The target is a NUDIX domain-containing protein from Flavobacteriaceae, possibly a single domain of a longer chain. Its binding site comprises an exposed β-strand edge and an adjoining surface of aromatic, aliphatic and charged side chains, which a 93-residue minibinder meets with a strand and a helix. Every structure and outcome here is computed, and none is measured in the laboratory.

Target sequence: MQTKKYIRKSKLLAIKDSDILVLEKNKNSKRYVLAGGFLKKGESPEQALVREVQEETGVNLIAGDVKYYSSSMIIGKKKEEIRYYYLLLNNNLEFSNMEPQNFKSVKWVKWTKAMKYLNKHDKNTVERFYNHKI

Starting binder sequence: NPDELVQLNFTVYPEDTGKTIPGTDKPTRAPFALITSPSSLLLQEFFDEMMDRTIEIKKAGKDLTEEELRAELQKVADKFEKRVRAIVKKANQ

Structure prediction before any mutation:
Amino acid sequence: MQTKKYIRKSKLLAIKDSDILVLEKNKNSKRYVLAGGFLKKGESPEQALVREVQEETGVNLIAGDVKYYSSSMIIGKKKEEIRYYYLLLNNNLEFSNMEPQNFKSVKWVKWTKAMKYLNKHDKNTVERFYNHKI
Amino acid sequence: NPDELVQLNFTVYPEDTGKTIPGTDKPTRAPFALITSPSSLLLQEFFDEMMDRTIEIKKAGKDLTEEELRAELQKVADKFEKRVRAIVKKANQ
Repeated sequence: MQTKKYIRKSKLLAIKDSDILVLEKNKNSKRYVLAGGFLKKGESPEQALVREVQEETGVNLIAGDVKYYSSSMIIGKKKEEIRYYYLLLNNNLEFSNMEPQNFKSVKWVKWTKAMKYLNKHDKNTVERFYNHKI
Repeated sequence: NPDELVQLNFTVYPEDTGKTIPGTDKPTRAPFALITSPSSLLLQEFFDEMMDRTIEIKKAGKDLTEEELRAELQKVADKFEKRVRAIVKKANQ
């Protein structure tokens, strides 16, 4: 009997009032992603978040900067995925584009505008955050 | 995405955590330990158990509706919460 490997990702939902931090991908069509990425073998969701945010933006998150917000279990015909979302609120951190080969920019964008270019799952999480409590 | 069957969300709200509303993409109730003091280890253990059960159901060839899958996964969540509450209670003795 074989257990199928599933995808695990950690994502940063960084909030400044109505703005969220997004990374614009180097694609022909305009696309945004939240900072973060795949868990490596042996990594916890928070460890992966800290590593990916440092690699992508140069920011070194420490304990207490973020708190767990939400997870999505995405169940498809051929693959399964878990996304862990962590909140970063009220920060003075300066995010830079440390992966220009992958991203055109790292920027703060009003959430209602950003949602046009986020994937379905990240969009759902952003929408739930802003619509739940004003 | 035409290959996606279902998405289940688990959310910790600022003043109200763990509420579950069946049959929507609203959050499934999070175990008590995840609401009050979530750690990356507990998060990973919980979602690994949830996903392992989902994969087990799919491998058995069961064609469950979204509602039936949520009910099966709620059983996993309930067992996990009971186990974690017992650990926390013992640690506080």

Each candidate is made from, and compared with, the parent sequence, meaning the best design up to that point.

The first candidate combines L5→S, F47→I and M50→Y. Binder L5 lies against target I75, while helical F47 contacts target S71, M73, I82 and Y84, and M50 rests on M73. With these substitutions, engagement is predicted to be severely impaired. No reliable pose emerges, so the cause is uncertain, though all three alter nonpolar contacts.

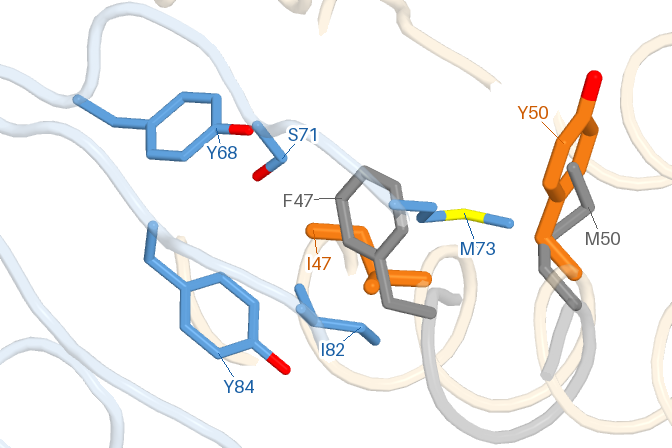
F47→I and M50→Y near target M73, I82 and Y84, with old side chains gray, new ones orange and target residues blue. The close-ups each come from a single predicted structure, whose polar contacts are dashed; only those that persist from model to model count as bonds in the text.

The next candidate carries Y13→F, M50→I and L73→M. Binder Y13 touches target H132, M50 touches target M73, and L73 only grazes that methionine. The variant performs far worse than the parent sequence in prediction. I50 retains its contact, but neither other new residue holds one, and the binder strand loses a hydrogen bond to target S70. Disturbed strand pairing may be responsible, although no single substitution can be blamed.

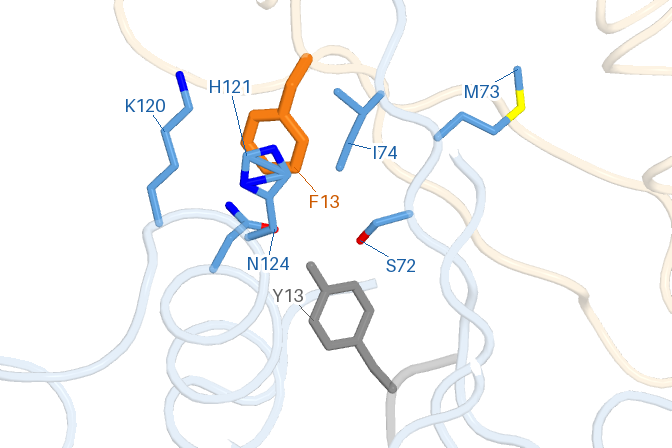
Y13→F near target K120, H121 and N124, with the old binder overlaid on the new pose.

In P14→F, G23→I and M51→A, the first two binder residues lack persistent target contacts, whereas M51 reaches target Y6, M73, E80 and I82. The computed result is tighter binding. A51 keeps only Y6, F14 meets target I75, and I23 stays clear. The pose shifts, and the binder strand pairs in a new register, T11 with target S71 and M73, and Y13 with M73 and I75. Removing proline may favor this pairing, and a smaller residue 51 may make room for it, but their contributions are not separated. All three are carried forward.

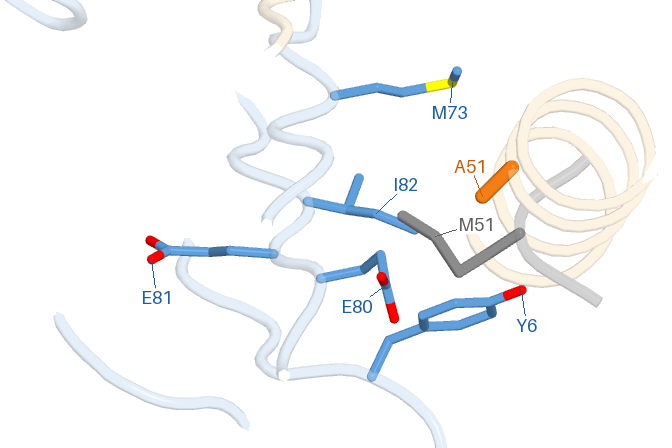
M51→A beside target Y6, M73, E80 and I82.

S39→D replaces a binder loop serine that only brushes target S44 and Q47. Predicted affinity is preserved. The aspartate hydrogen-bonds to Q47, but such a bond at the rim may do little more than replace one with water. The parent sequence stands.

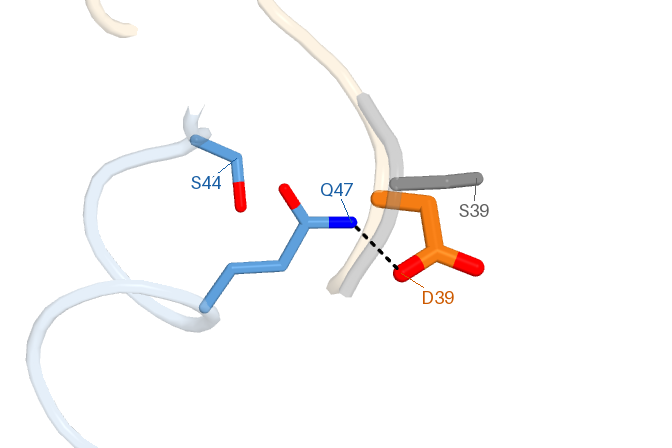
S39→D beside target S44 and Q47.

T11→P and E15→D both affect the paired segment. Binder T11 bonds to the target backbone at S71 and M73 and also contacts S72 and R128, while E15 pairs with I75 and touches G76. If tested, this candidate should come out far behind the parent sequence. The pose moves, leaving P11 against target I134 and D15 without a lasting partner. Proline has no backbone NH to donate, which makes it the likelier cause of the lost pairing.

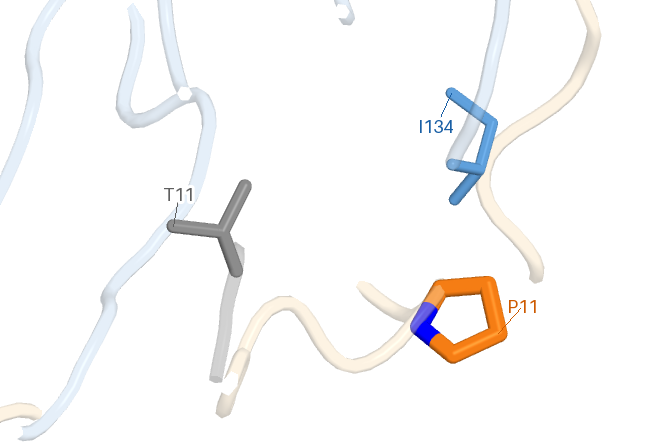
T11→P near target I134, with the old binder overlaid on the new pose.

Another candidate joins F10→L to D48→M. Binder F10 lies on target S71 and M73, and D48 touches target Y6 and forms a salt bridge with R8. In the model, the pair seems to hurt binding. L10 keeps the same partners and M48 still touches Y6, but the salt bridge disappears and binder F47 leaves M73. Either the lost charge or the reduced cover over M73 could account for the decline.

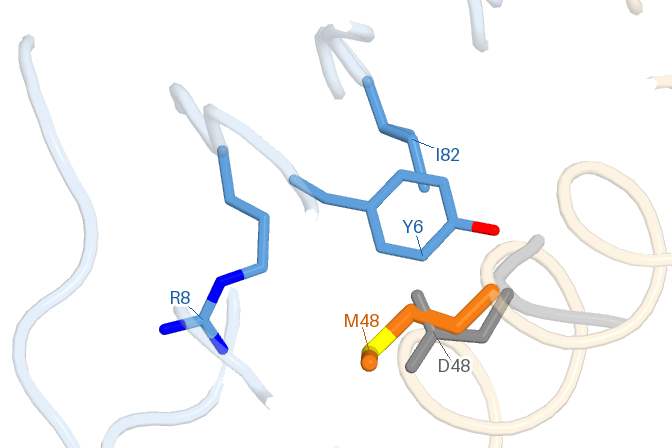
D48→M beside target Y6, R8 and I82.

S39→N and M50→L change the binder serine near target S44 and Q47 and the methionine against target M73. If the binder takes on both, its predicted engagement is preserved. N39 bonds to Q47 and L50 maintains the nonpolar contact, while binder D52 loses a salt bridge with target K5. Leucine appears an adequate replacement here, but neither substitution is retained.

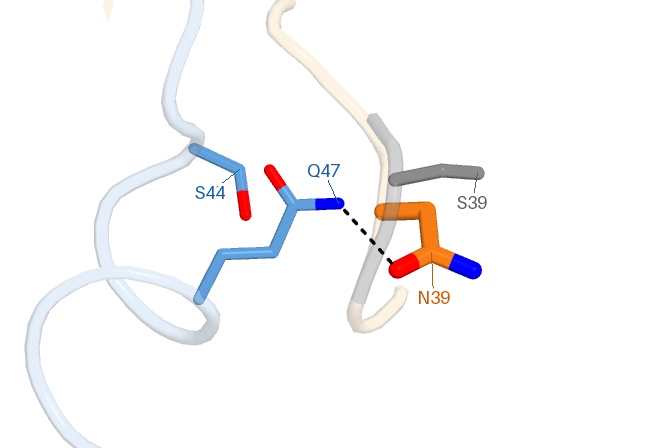
S39→N beside target S44 and Q47.

E15→V alters the binder residue that pairs with target I75 and touches G76. This variant is computed to perform on par with the parent sequence, which remains in place. Valine preserves the pairing and adds side-chain contact with I75, suggesting that the backbone matters more here than the charge.

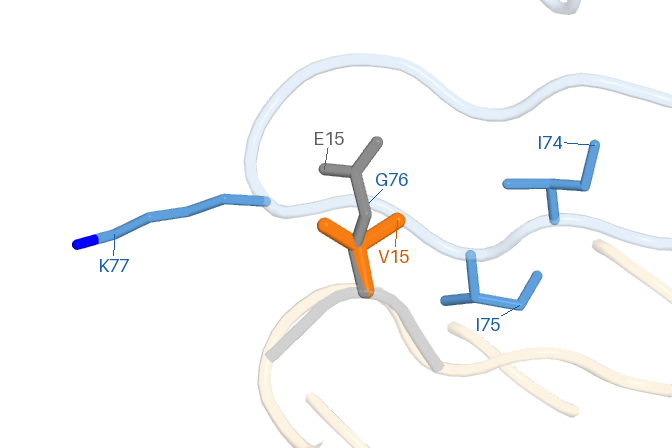
E15→V alongside target I74, I75, G76 and K77.

L43→Y replaces a binder helix leucine set against target Y68 and Y84. The calculation gives much weaker binding. The tyrosine hydrogen-bonds to Y68 but gives up the leucine's packing, and binder P38 and Q44 lose contacts with target S44 and R8. Since the substitution is made alone, the effect is its own, probably because the larger, polar-tipped ring fits poorly between the target's tyrosines.

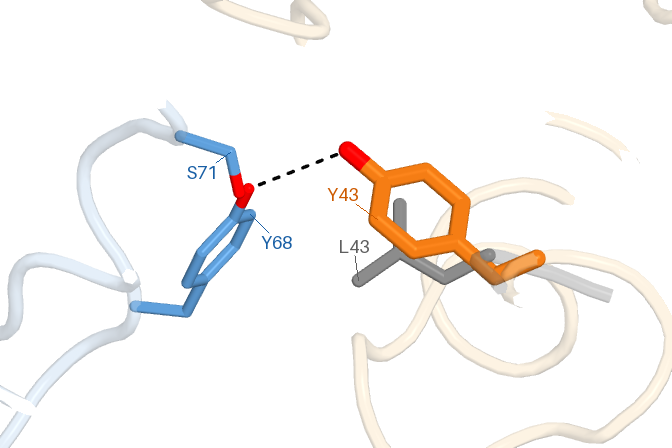
L43→Y near target Y68 and S71, with the old binder overlaid on the new pose.

L43→I changes the same leucine against target Y68 and Y84, together with A51→D, where the binder alanine touches target Y6. Where both are made, predicted affinity falls sharply. The model finds no dependable arrangement of the complex. A β-branched residue may suit the helix poorly, and aspartate would bring a charge close to target Y6 and the acidic E80, but both explanations are conjectural.

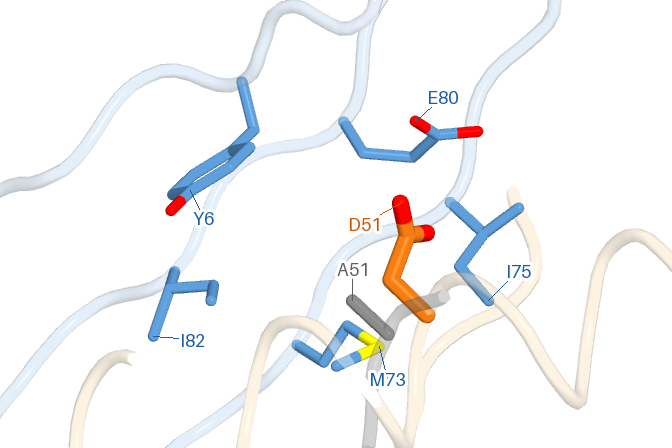
A51→D near target Y6, E80 and I82.

The following candidate contains Y13→H, T20→V and F46→L. Besides its backbone pairing, binder Y13 contacts target I74, K120 and H121; T20 just reaches target N124, and F46 has no stable partner. It is expected to come out level with the parent sequence. H13 keeps the pairing, trades K120 for N124 and hydrogen-bonds to H121, while the other positions stay peripheral. A smaller polar ring thus seems acceptable, though nothing is carried forward.

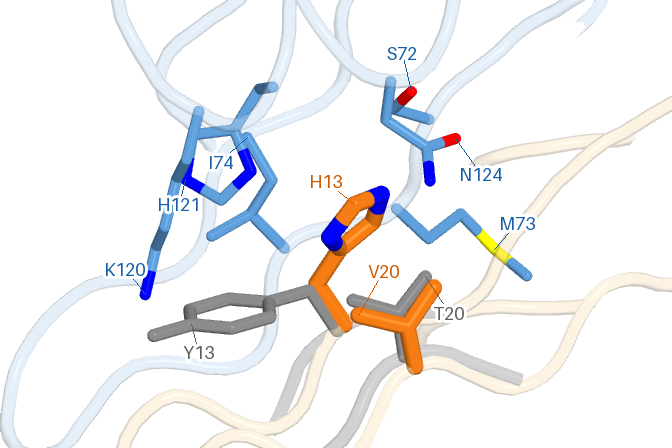
Y13→H and T20→V near target I74, K120, H121 and N124.

In S40→A and Q44→Y, binder S40 lightly touches target S44 and P45, and binder Q44 lies against target R8 and P45. The combination appears to hurt predicted binding greatly. A40 makes no lasting contact, and Y44 reaches target S44, P45 and Y86, hydrogen-bonding to the last. However, binder P38 and L41 lose target S44, and L43 loses Y84. The bulky ring may displace the start of the helix, although losing the serine could also contribute.

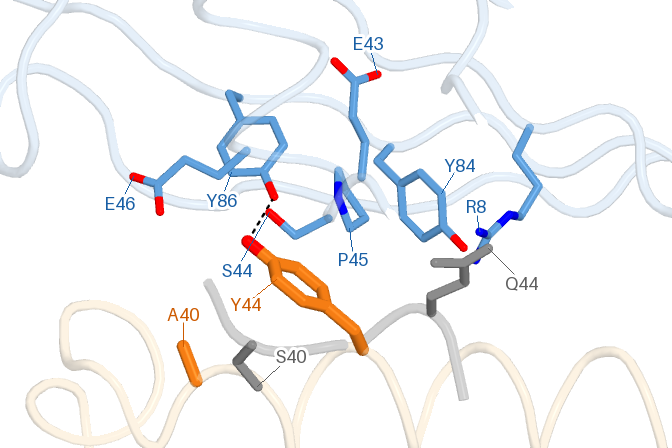
Q44→Y and S40→A near target R8, S44, P45 and Y86.

F10→L, Y13→H and M50→L are next combined. Binder F10 covers target S71 and M73, Y13 meets I74, K120 and H121, and M50 touches M73. Engagement will likely be impaired, according to the model. Most contacts survive, although H13 leaves I74, so they explain little. The latter two substitutions each appeared in neutral candidates, which casts suspicion on F10→L in this parent sequence, or on the combination.

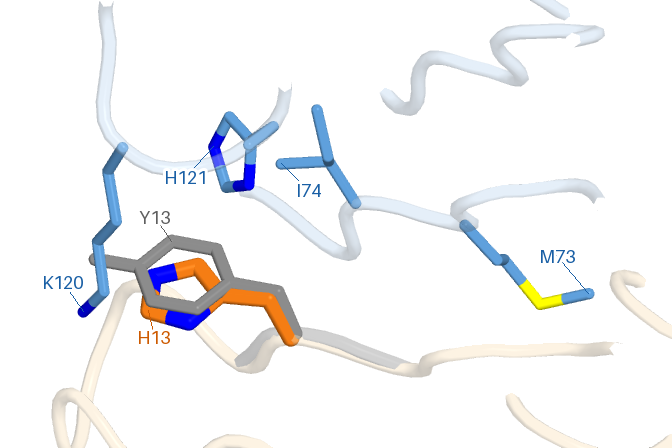
Y13→H beside target M73, I74, K120 and H121.

D25→L changes a residue in the binder's second strand that has no persistent contact in the current pose. The variant is predicted to perform better than the parent sequence. L25 also stays off the target, while binder N9 gains a hydrogen bond to target S70 and L43 reaches P45. The benefit is presumably indirect, perhaps because leucine suits a strand better than aspartate. The substitution is carried forward.

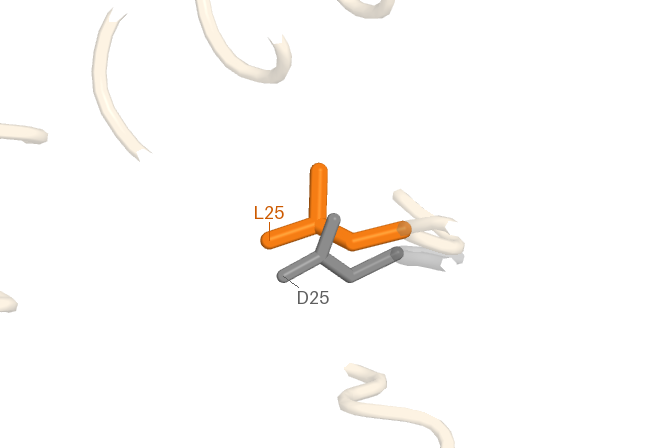
D25→L, with no target residue close enough to be drawn.

F10→L is then paired with S39→D, at binder positions that respectively contact target S71 and M73 and skim target S44 and Q47. Tighter binding is computed. L10 leaves its former partners and bonds through its backbone to target R128, binder N9 settles against that arginine, and D39 bonds to Q47. Earlier, F10→L accompanied declines and S39→D was neutral, so the gain probably depends on their combination or on the L25 background. Both enter the parent sequence.

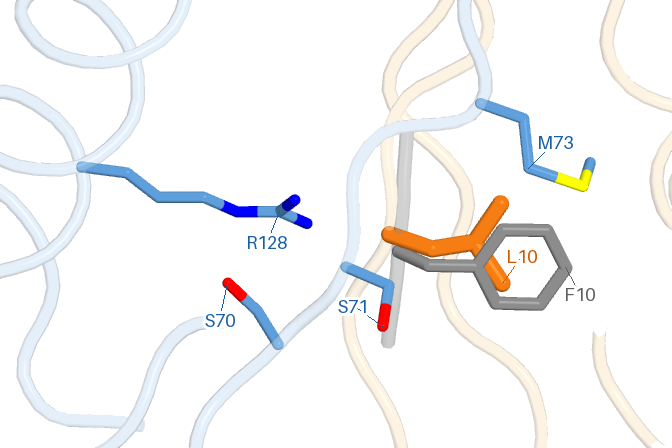
F10→L near target S70, S71, M73 and R128.

A further candidate carries E15→S, P38→N and F47→L. Binder E15 engages target I75, G76 and K77, P38 meets S44 and E46, and F47 spans S71, M73, I82 and Y84. With these changes, modelled affinity slips. S15 keeps only I75, N38 exchanges its bond to S44 for one to target V66, and L47 no longer reaches M73. Less complete filling of the hydrophobic patch is one plausible cause among several.

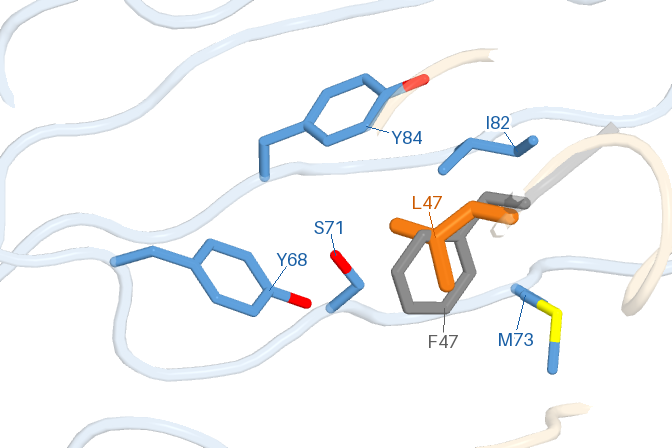
F47→L near target S71, M73, I82 and Y84.

L43→I, F47→P and L73→V alter binder L43, which contacts target P45, Y68 and Y84, the F47 ring on S71, M73, I82 and Y84, and L73, which scarcely reaches target M73. By prediction, this candidate should fall far behind the parent sequence. I43 retains only Y68, P47 only I82, and V73 nothing. Proline probably distorts the helix as well as removing the ring, though its effect is not isolated.

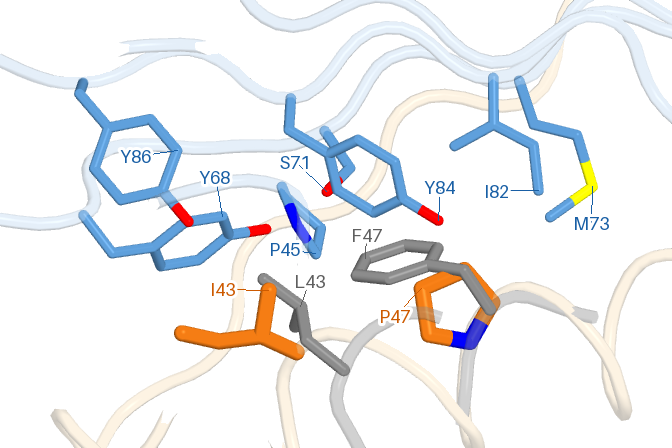
F47→P and L43→I facing target Y68, M73, I82 and Y84.

Y13→Q and E15→M replace the binder tyrosine against target I74, K120 and H121 and the glutamate along I75, G76 and K77. Together they seem to hurt computed binding. Backbone pairing persists, and M15 gains I74 and H121 but loses the bond to K77. Q13 bonds to H121 while abandoning I74 and K120, which suggests that a flexible amide replaces the ring poorly, although the methionine may share responsibility.

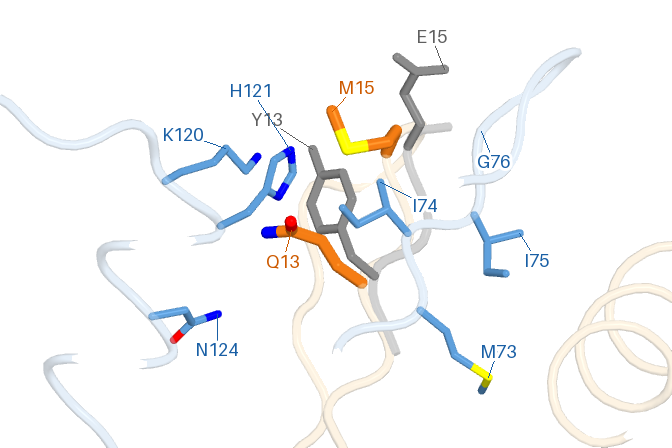
Y13→Q and E15→M near target I74, I75, K120 and H121.

The best design therefore carries F10→L, P14→F, G23→I, D25→L, S39→D and M51→A. Its interface is modelled with confidence, and it is predicted to bind far better than the starting binder.

Final binder sequence: NPDELVQLNLTVYFEDTGKTIPITLKPTRAPFALITSPDSLLLQEFFDEMADRTIEIKKAGKDLTEEELRAELQKVADKFEKRVRAIVKKANQ

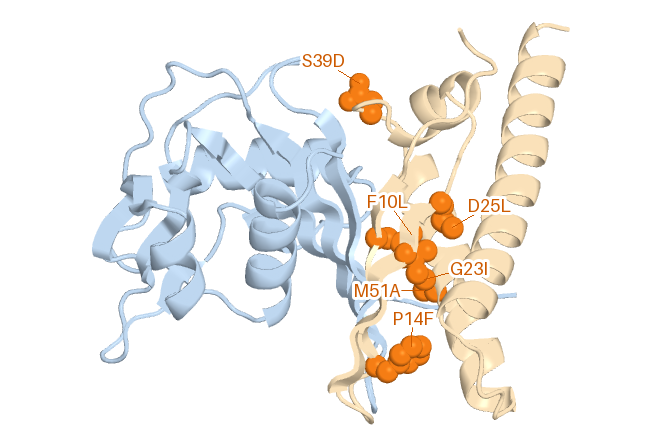
The final complex, with the target pale blue, the binder pale orange and side chains differing from the start shown as orange spheres.

The predictions favor a binder that extends the target's sheet, with binder positions 11, 13 and 15 pairing along target S71, M73 and I75. Position 13 appears to prefer a polar aromatic ring near K120 and H121, position 15 accepts glutamate or valine, and F14 supplies nonpolar contact with I75. Leucine at position 10, whose backbone bonds to target R128, is favored only alongside L25 and D39.

On the binder helix, the favored side chains are leucine at 43 against target Y68 and Y84, phenylalanine at 47 over M73, I82 and Y84, and methionine or leucine at 50. The best design also places an acid at 48 opposite target R8 and a small residue at 51 beside Y6, although neither is tested alone. The clearest substitution to avoid is tyrosine at 43. Evidence from combined substitutions also argues against proline in the paired strand or the helix, smaller residues at 47, a bulky ring at 44 and an acid at 51. Finally, an added hydrogen bond at the rim does little by itself in these predictions, whereas a residue outside the interface, such as L25, can improve the modelled complex.